The target is a bacterial ester cyclase.

Target sequence: MSSEPLKMNVRRFIEQGFNRQDMAEFDRYFSPQVVDHALPPGMPAGREGRKRFAQAFFAAFPDIHVHIEDLLAEGDRTVARWSAHGTHQGELMGIPATGKTVNLTGIAIDRFENGQSVEHWEIIDQVGLMQQLGVMPAS

Starting minibinder sequence: HDEEEDDVTRALRIAFLRMLLAYVIRKVPELASNKEASKKEAEEEFEEFEEILKKALRLVAKTDPELGARFKKLVDKIKEALREIIRRMKD

Predicted complex (target, then binder):
Amino acid sequence: MSSEPLKMNVRRFIEQGFNRQDMAEFDRYFSPQVVDHALPPGMPAGREGRKRFAQAFFAAFPDIHVHIEDLLAEGDRTVARWSAHGTHQGELMGIPATGKTVNLTGIAIDRFENGQSVEHWEIIDQVGLMQQLGVMPAS
Amino acid sequence: HDEEEDDVTRALRIAFLRMLLAYVIRKVPELASNKEASKKEAEEEFEEFEEILKKALRLVAKTDPELGARFKKLVDKIKEALREIIRRMKD
């Protein structure tokens, strides 16, 4: 699998799927049985869990927008370093809307088969998010 | 009346609770051994810590009320111990 089609697939997913909150793009991008190492314990497995996790963020941050900062591909894998901004306008993880603007960063790795992500890794600065929302102390 | 809580809502609440508990676990020994802080600084840090304990207790109780009751007893003991340490500090 060449690296340019994989990078184009990631860009399309972020720009047309995530940033437009289009669940059909999630269904196109993720295998139904994707192994998602980044989901909290207790989330549904596979694509269902990834979609439900994203929907929770969309409900909490209706204006969330992701920018790709770096995008690399090698073999059947991509690495995306991203930033995101949004306004906390709905409940997130039991936290009522705060009205605060947040800026997040993260790194995602996807492994592809037949044009779909079949394995997903991601690190998100969750402590930083909670600090920006005012629900954990700044260090 | 609320319907049965779905798995996603519960999982996300537990994820947040884990972050709060990690903070609590780290913070107790810091407050207990707070040799470099003034008494006023220690009192202010303790007040912040109490707010986090209150949030954690609320989430534990929402997830499992019987565990919440047991956790409250632990929280009360931790607070009492830390208050005594701070009370004995020099002004």

Every structure and effect reported here rests on a computed assessment of the interface, not on measurement.

## Round 1

The starting design, as the first parent, receives Arg13Met, Ile14Gly, Glu43Arg and Lys79Val. Binder Arg13, in helix 1, grazes target Met93, while Ile14 (helix 1), Glu43 (helix 2) and Lys79 (helix 3) make no stable target contact. The predicted binding call for this set is a loss. The variant cannot be placed reliably on the target. Glycine may destabilize helix 1, but its effect is not isolated.

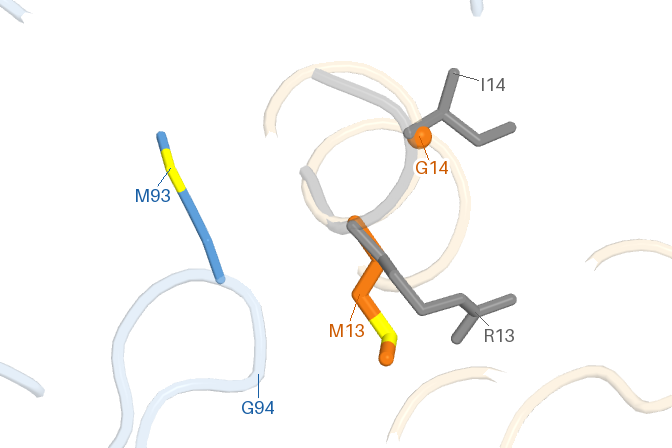
Arg13Met and Ile14Gly near target Met93 and Gly94, with old side chains in gray, new ones in orange and target residues in blue. Only one of the repeated predictions is pictured each time, with dashes for its possible hydrogen bonds; the description keeps to bonds found in a majority of the models.

## Round 2

Arg13Met is made alone, removing the binder's charge beside target Met93. The modelled complex is likely looser than with the parent. No dependable binding geometry emerges, and the arginine's marginal contact does not explain the loss.

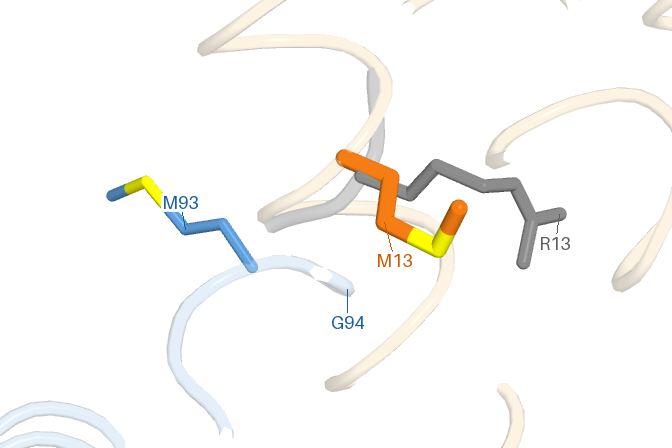
Arg13Met beside target Met93 and Gly94.

## Round 3

Ala11Asp replaces a small helix 1 residue that rests against target Gly42 and Met43. Predicted binding after this mutation is sharply reduced. The new contacts are unresolved, but a carboxylate pressed against this loop would probably crowd it and shed water without gaining a compensating charge partner.

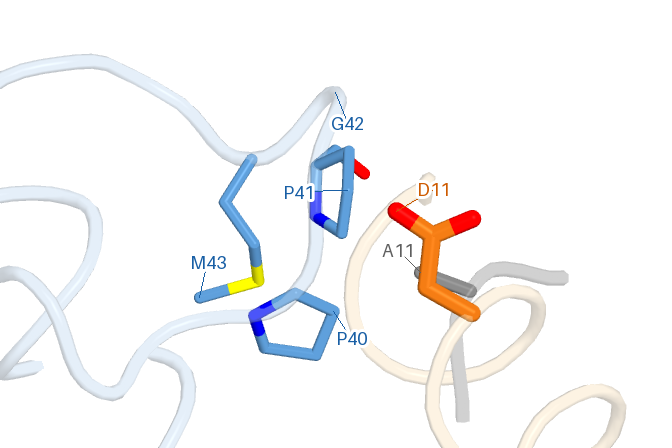
Ala11Asp with target Pro40, Pro41, Gly42 and Met43.

## Round 4

Leu12Gln alters the helix 1 leucine that nestles among target Met43, Phe53 and Met93. The computed call is a loss of binding. The variant has no well-defined position on the target. A polar amide is presumably a poor substitute for leucine among these nonpolar side chains.

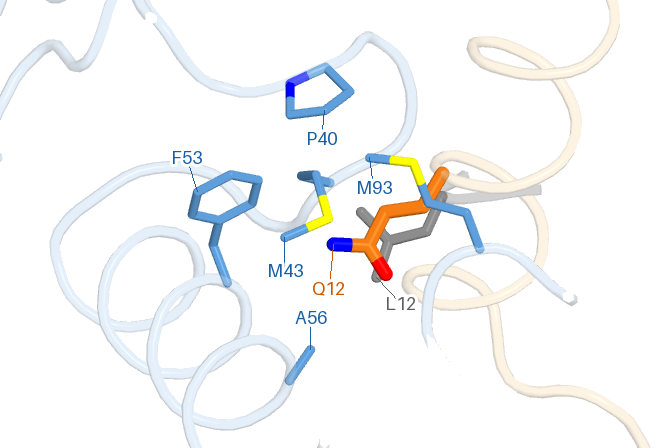
Leu12Gln among target Pro40, Met43, Phe53, Ala56 and Met93.

## Round 5

Leu12Glu puts an acid at the same binder position, facing target Met43, Phe53 and Met93. The complex is predicted to be much looser than with the parent, and its arrangement is uncertain. Glutamate resembles glutamine in shape, so the larger loss plausibly reflects the added cost of burying a charge.

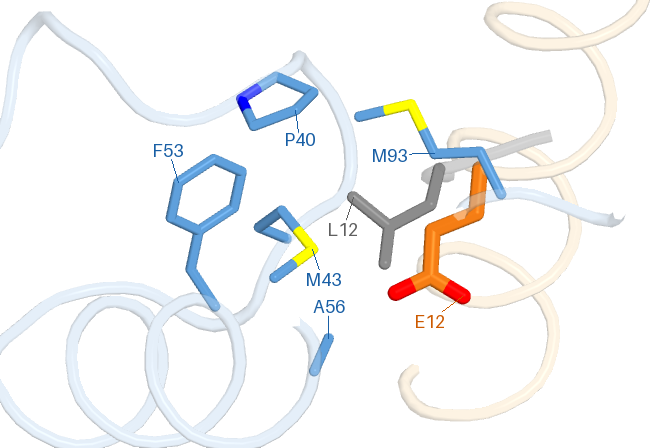
Leu12Glu with target Met43, Phe53 and Met93.

## Round 6

Leu12Phe offers target Met43, Phe53 and Met93 an aromatic ring in place of the binder's leucine. Binding is expected to be reduced. No trustworthy placement is obtained. Hydrophobicity alone appears insufficient here, and the site may also select for leucine's size and branched shape.

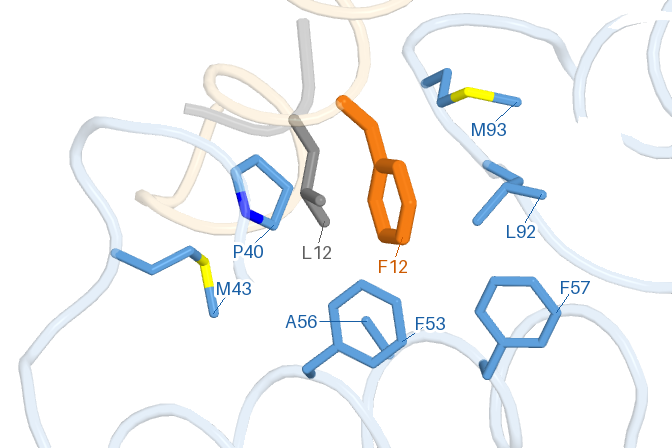
Leu12Phe among target Met43, Phe53, Phe57, Leu92 and Met93.

## Round 7

Ala11His, Leu12Arg, Phe16Leu and Glu48Gln are combined. Binder Ala11 and Leu12 both meet target Met43, Phe16 lies against target Met93, Ile95, Met130 and Val135, and Glu48, in helix 2, brushes target Pro137. The predicted call is a large loss. The new contacts cannot be assigned. Arginine in the hydrophobic site and a smaller side chain at position 16 are both plausible, but inseparable, causes.

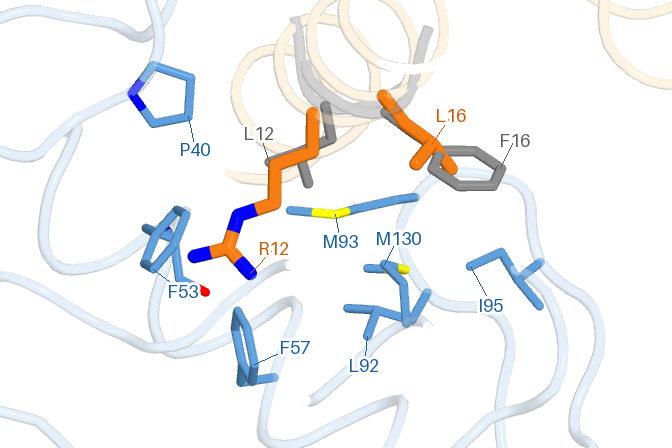
Leu12Arg and Phe16Leu, laid onto the parent's pose, with target Phe53, Met93, Ile95 and Met130.

## Round 8

Val8Ile enlarges a helix 1 residue that contacts target Met43, Pro44 and Arg52. The computed complex is likely looser than with the parent. The binder's position is left in doubt, and the original contacts do not explain why so conservative a change is costly.

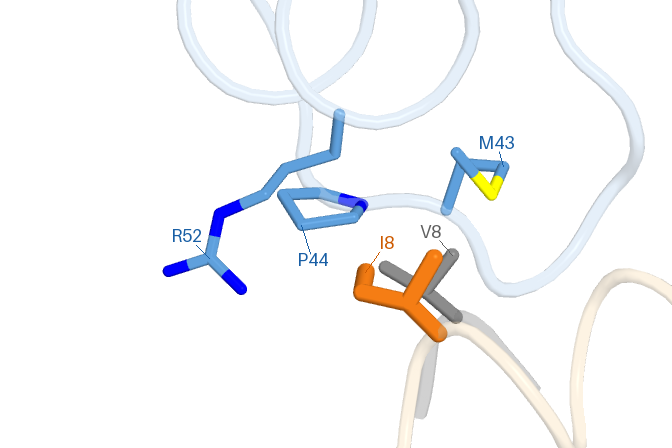
Val8Ile beside target Met43, Pro44 and Arg52.

## Round 9

Helix 1 receives Ala15Phe, Arg18Lys, Met19Leu and Ala22Asp. Binder Ala15 sits on target Pro40, Arg18 skims target Pro41, Met19 lies along target Gln126 and Met130, and Ala22 has no consistent partner. Modelled binding after these mutations is reduced, with no reliable geometry. Phenylalanine may be too bulky at position 15, or leucine may lack methionine's reach at position 19.

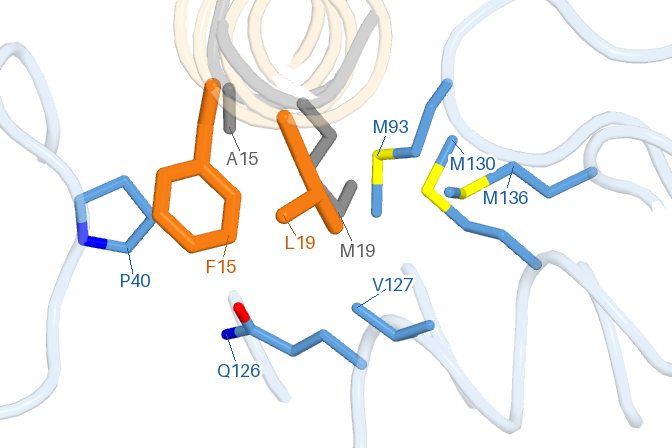
Met19Leu and Ala15Phe with target Pro40, Met93, Gln126 and Met130.

## Round 10

Val8Ile is combined with Ala15His, Ile52Tyr and Thr63Lys. In binder helix 1, Val8 touches target Met43, Pro44 and Arg52, and Ala15 touches target Pro40. In helix 2, Ile52 meets target Pro137, while Thr63 has no lasting target contact. The predicted binding call is a large gain, and this variant becomes the parent.

Binder Ile8 keeps valine's partners. His15 retains target Pro40, reaches Met93 and hydrogen bonds to Gln126. Binder Tyr52 spreads across target Val135, Met136 and Pro137, and binder Lys63 just reaches target Glu91. Elsewhere, binder Arg13 forms a salt bridge with target Glu91, and binder Glu5 replaces Asp6 as the salt-bridge partner of target Arg52. Binder Ala11 loses target Met43, and binder Glu4 approaches the like-charged target Glu48.

Broader packing by histidine and tyrosine, together with the new polar pairings, may account for the gain, although no mutation can be credited individually. Val8Ile alone is unfavorable in round 8, so its cost is either outweighed here or dependent on context.

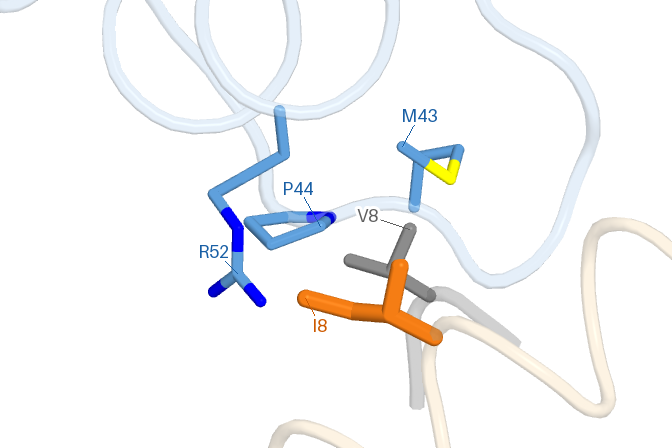
Val8Ile with target Met43, Pro44 and Arg52.

## Round 11

Val60Ile changes a helix 2 residue with no persistent target contact. The predicted complex is likely about as tight as with the parent, which is retained. Binder Ile60 also stays off the target, consistent with a neutral result. A salt bridge appears between binder Glu4 and target Arg52 without evident benefit.

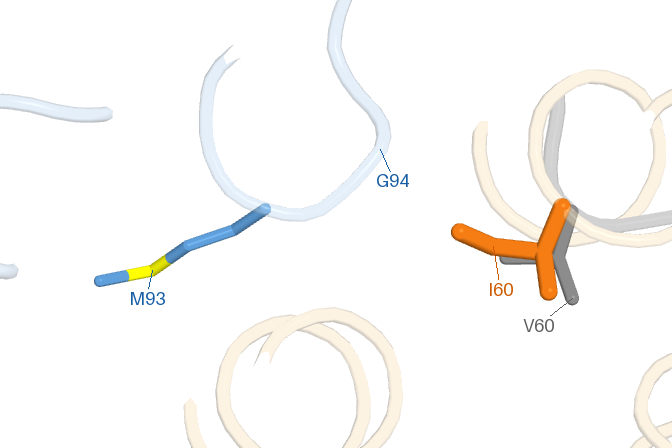
Val60Ile with target Met93 and Gly94.

## Round 12

Arg13Tyr, His15Ile, Lys27Arg and Glu45Gln are introduced together. Binder Arg13 pairs with target Glu91 and rests on Gly94, and binder His15 engages target Pro40, Met93 and Gln126. Binder Lys27 (helix 1) hydrogen bonds to the backbone of target Ser139, a residue that binder Glu45 (helix 2) lightly touches. Computed binding is greatly reduced. The bound arrangement is unresolved, but tyrosine cannot form the salt bridge, nor isoleucine the side-chain hydrogen bond to Gln126, and either could contribute.

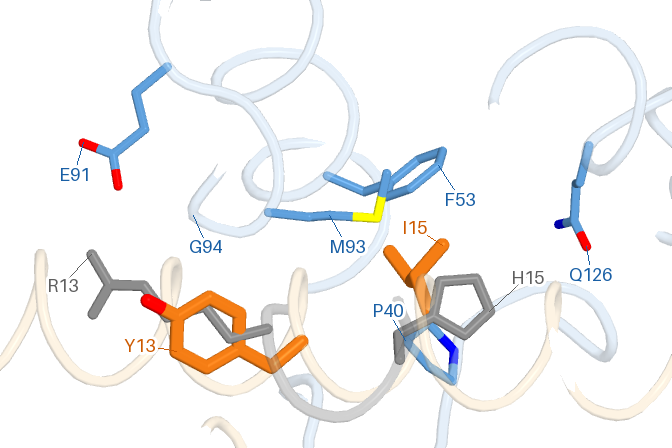
His15Ile and Arg13Tyr with target Pro40, Glu91, Met93, Gly94 and Gln126.

## Round 13

Glu45Lys reverses the charge of the helix 2 residue that grazes target Ser139. The computed binding call is a gain, and the mutation is carried forward. Binder Lys45 makes only glancing contact with target Ala138 and Ser139, too little to explain the result. A positive charge may suit the nearby carboxyl end of the target chain, though no salt bridge is seen.

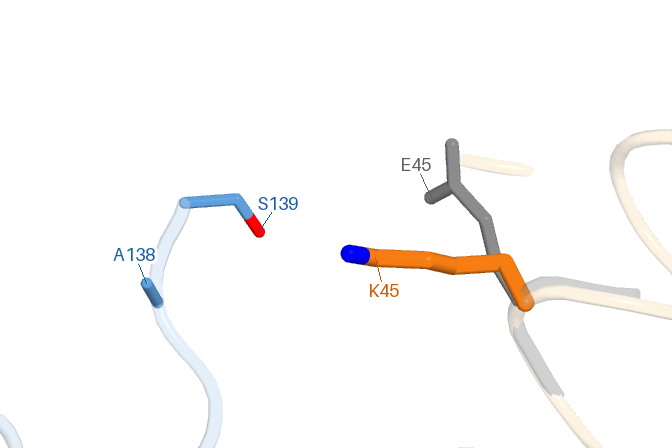
Glu45Lys near target Ala138 and Ser139.

## Round 14

Arg13Asn shortens the binder side chain that forms a salt bridge with target Glu91 and lies on Gly94. The modelled complex is likely looser than with the parent. Binder Asn13 hydrogen bonds to the Gly94 backbone, but the salt bridge is gone. Binder Arg18 settles onto target Pro41, and binder Leu59 shifts from target Pro96 to Gly94. These contacts apparently do not make up for arginine's charge and reach.

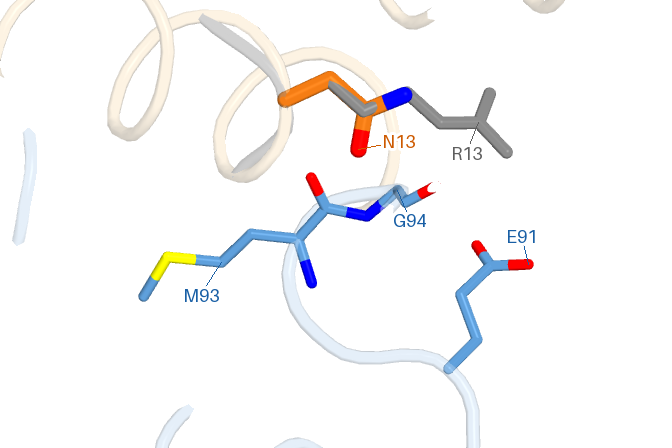
Arg13Asn with target Glu91, Met93 and Gly94.

## Round 15

Leu74Ala trims a helix 3 residue that has no regular contact with the target. Predicted binding is essentially unchanged, and the parent is kept. The alanine likewise lies outside the interface, which probably explains the tolerance.

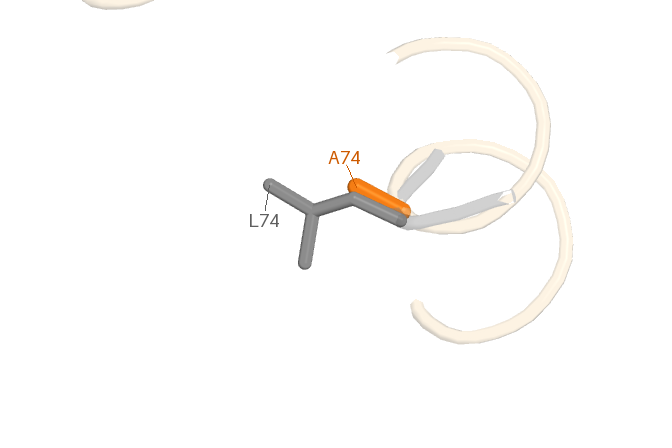
Leu74Ala, with no target residue close enough to be drawn.

## Round 16

Ile8Met, Leu20Ile, Lys27His and Phe49Leu are combined. In binder helix 1, Ile8 contacts target Met43, Pro44 and Arg52, Leu20 meets target Met136, and Lys27 now only brushes target Ser139. Phe49, in helix 2, lies on target Pro137. The modelled binding call is a large loss.

Binder Met8 loses target Pro44 and binder His27 has no stable partner, whereas Ile20 and Leu49 keep their predecessors' contacts. The salt bridge from binder Glu5 to target Arg52 and the hydrogen bond from binder Tyr23 to target Gln131 disappear, and binder Leu59 moves from target Pro96 to Gly94. The altered shapes may collectively disturb how the helices are seated.

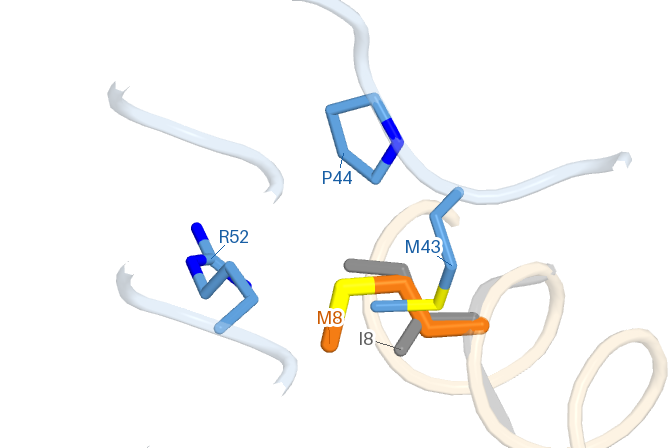
Ile8Met beside target Met43, Pro44 and Arg52.

## Round 17

The parent receives Arg13Met, Tyr23Gln, Phe49Tyr and Tyr52Phe. Binder Arg13 engages target Glu91 and Gly94. Tyr23, in helix 1, covers target Val127, Met136 and Pro137 and hydrogen bonds to Gln131 and the Pro137 backbone. Binder Phe49 and Tyr52 also meet Pro137, with Tyr52 extending to target Val135 and Met136. The complex is predicted to be looser than with the parent.

Binder Met13 keeps Gly94 but forfeits the salt bridge, and binder Gln23 loses Pro137 and the hydrogen bonds. The exchanged aromatics retain their partners. Binder Glu48 gains contact with Pro137, and binder Lys63 pairs with Glu91. The lost contacts point to positions 13 and 23, although neither is isolated here.

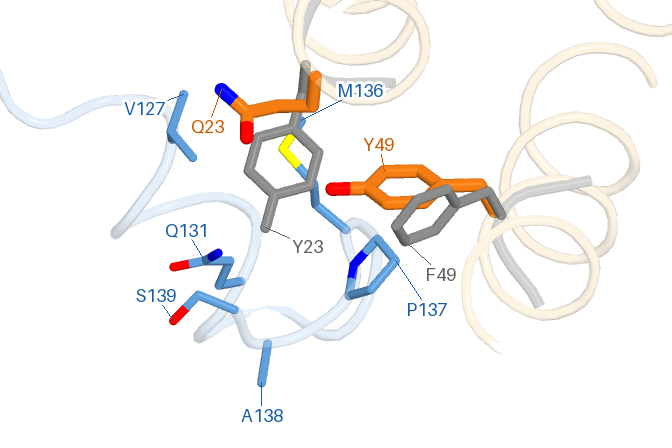
Tyr23Gln and Phe49Tyr with target Val127, Gln131, Met136 and Pro137.

## Round 18

Tyr23Phe removes the binder hydroxyl that hydrogen bonds to target Gln131 and the Pro137 backbone. Binding is expected to be about the same, and the mutation is not adopted. The ring still covers target Val127, Met136 and Pro137, and both it and binder Lys27 now rest against target Ser139. Aromatic packing thus seems to matter more here than the hydrogen bonds, unless the added contacts offset their loss.

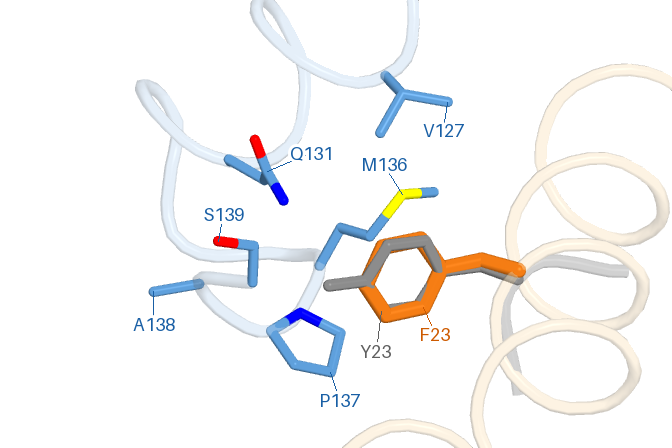
Tyr23Phe with target Val127, Gln131, Met136, Pro137 and Ser139.

## Final design and target preferences

The best design is that of round 13, carrying Val8Ile, Ala15His, Glu45Lys, Ile52Tyr and Thr63Lys. Its predicted binding is far better than that of the starting design, and its interface is modelled with confidence.

Final sequence: HDEEEDDITRALRIHFLRMLLAYVIRKVPELASNKEASKKEAEEKFEEFEEYLKKALRLVAKKDPELGARFKKLVDKIKEALREIIRRMKD

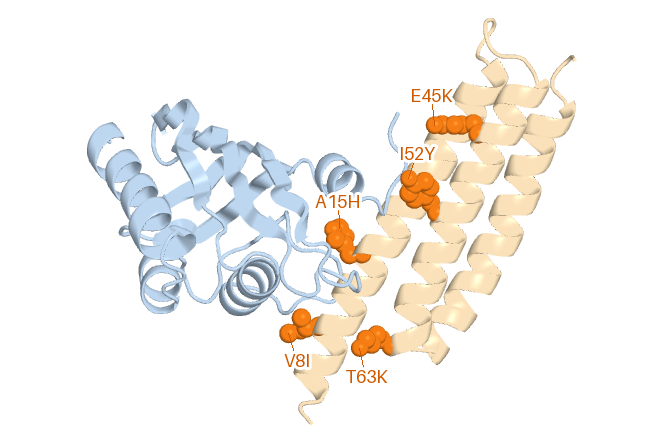
The final complex, with the target in pale blue, the binder in pale orange and side chains that differ from the start as orange spheres.

The predictions favor a binder whose first helix presents a closely fitted, largely nonpolar face. Position 11 suits a small residue against target Gly42, and position 12 suits leucine among target Met43, Phe53 and Met93. Binder Ile8, Phe16, Met19 and Leu20 extend this face, while His15 combines packing with a hydrogen bond to target Gln126, although their individual benefits are not established. The target's Val135 to Pro137 loop is met by aromatic rings at binder positions 23, 49 and 52, with either tyrosine or phenylalanine serving at 23.

Around this core, the favored design places Arg13 opposite target Glu91, acidic residues at positions 4 and 5 near target Arg52, and lysine rather than glutamate at position 45. Binder positions 60 and 74 tolerate the changes tried but offer no gain. The predictions argue against aspartate at position 11, against polar, charged or bulkier residues at position 12, and against replacing the arginine at position 13 with a neutral side chain.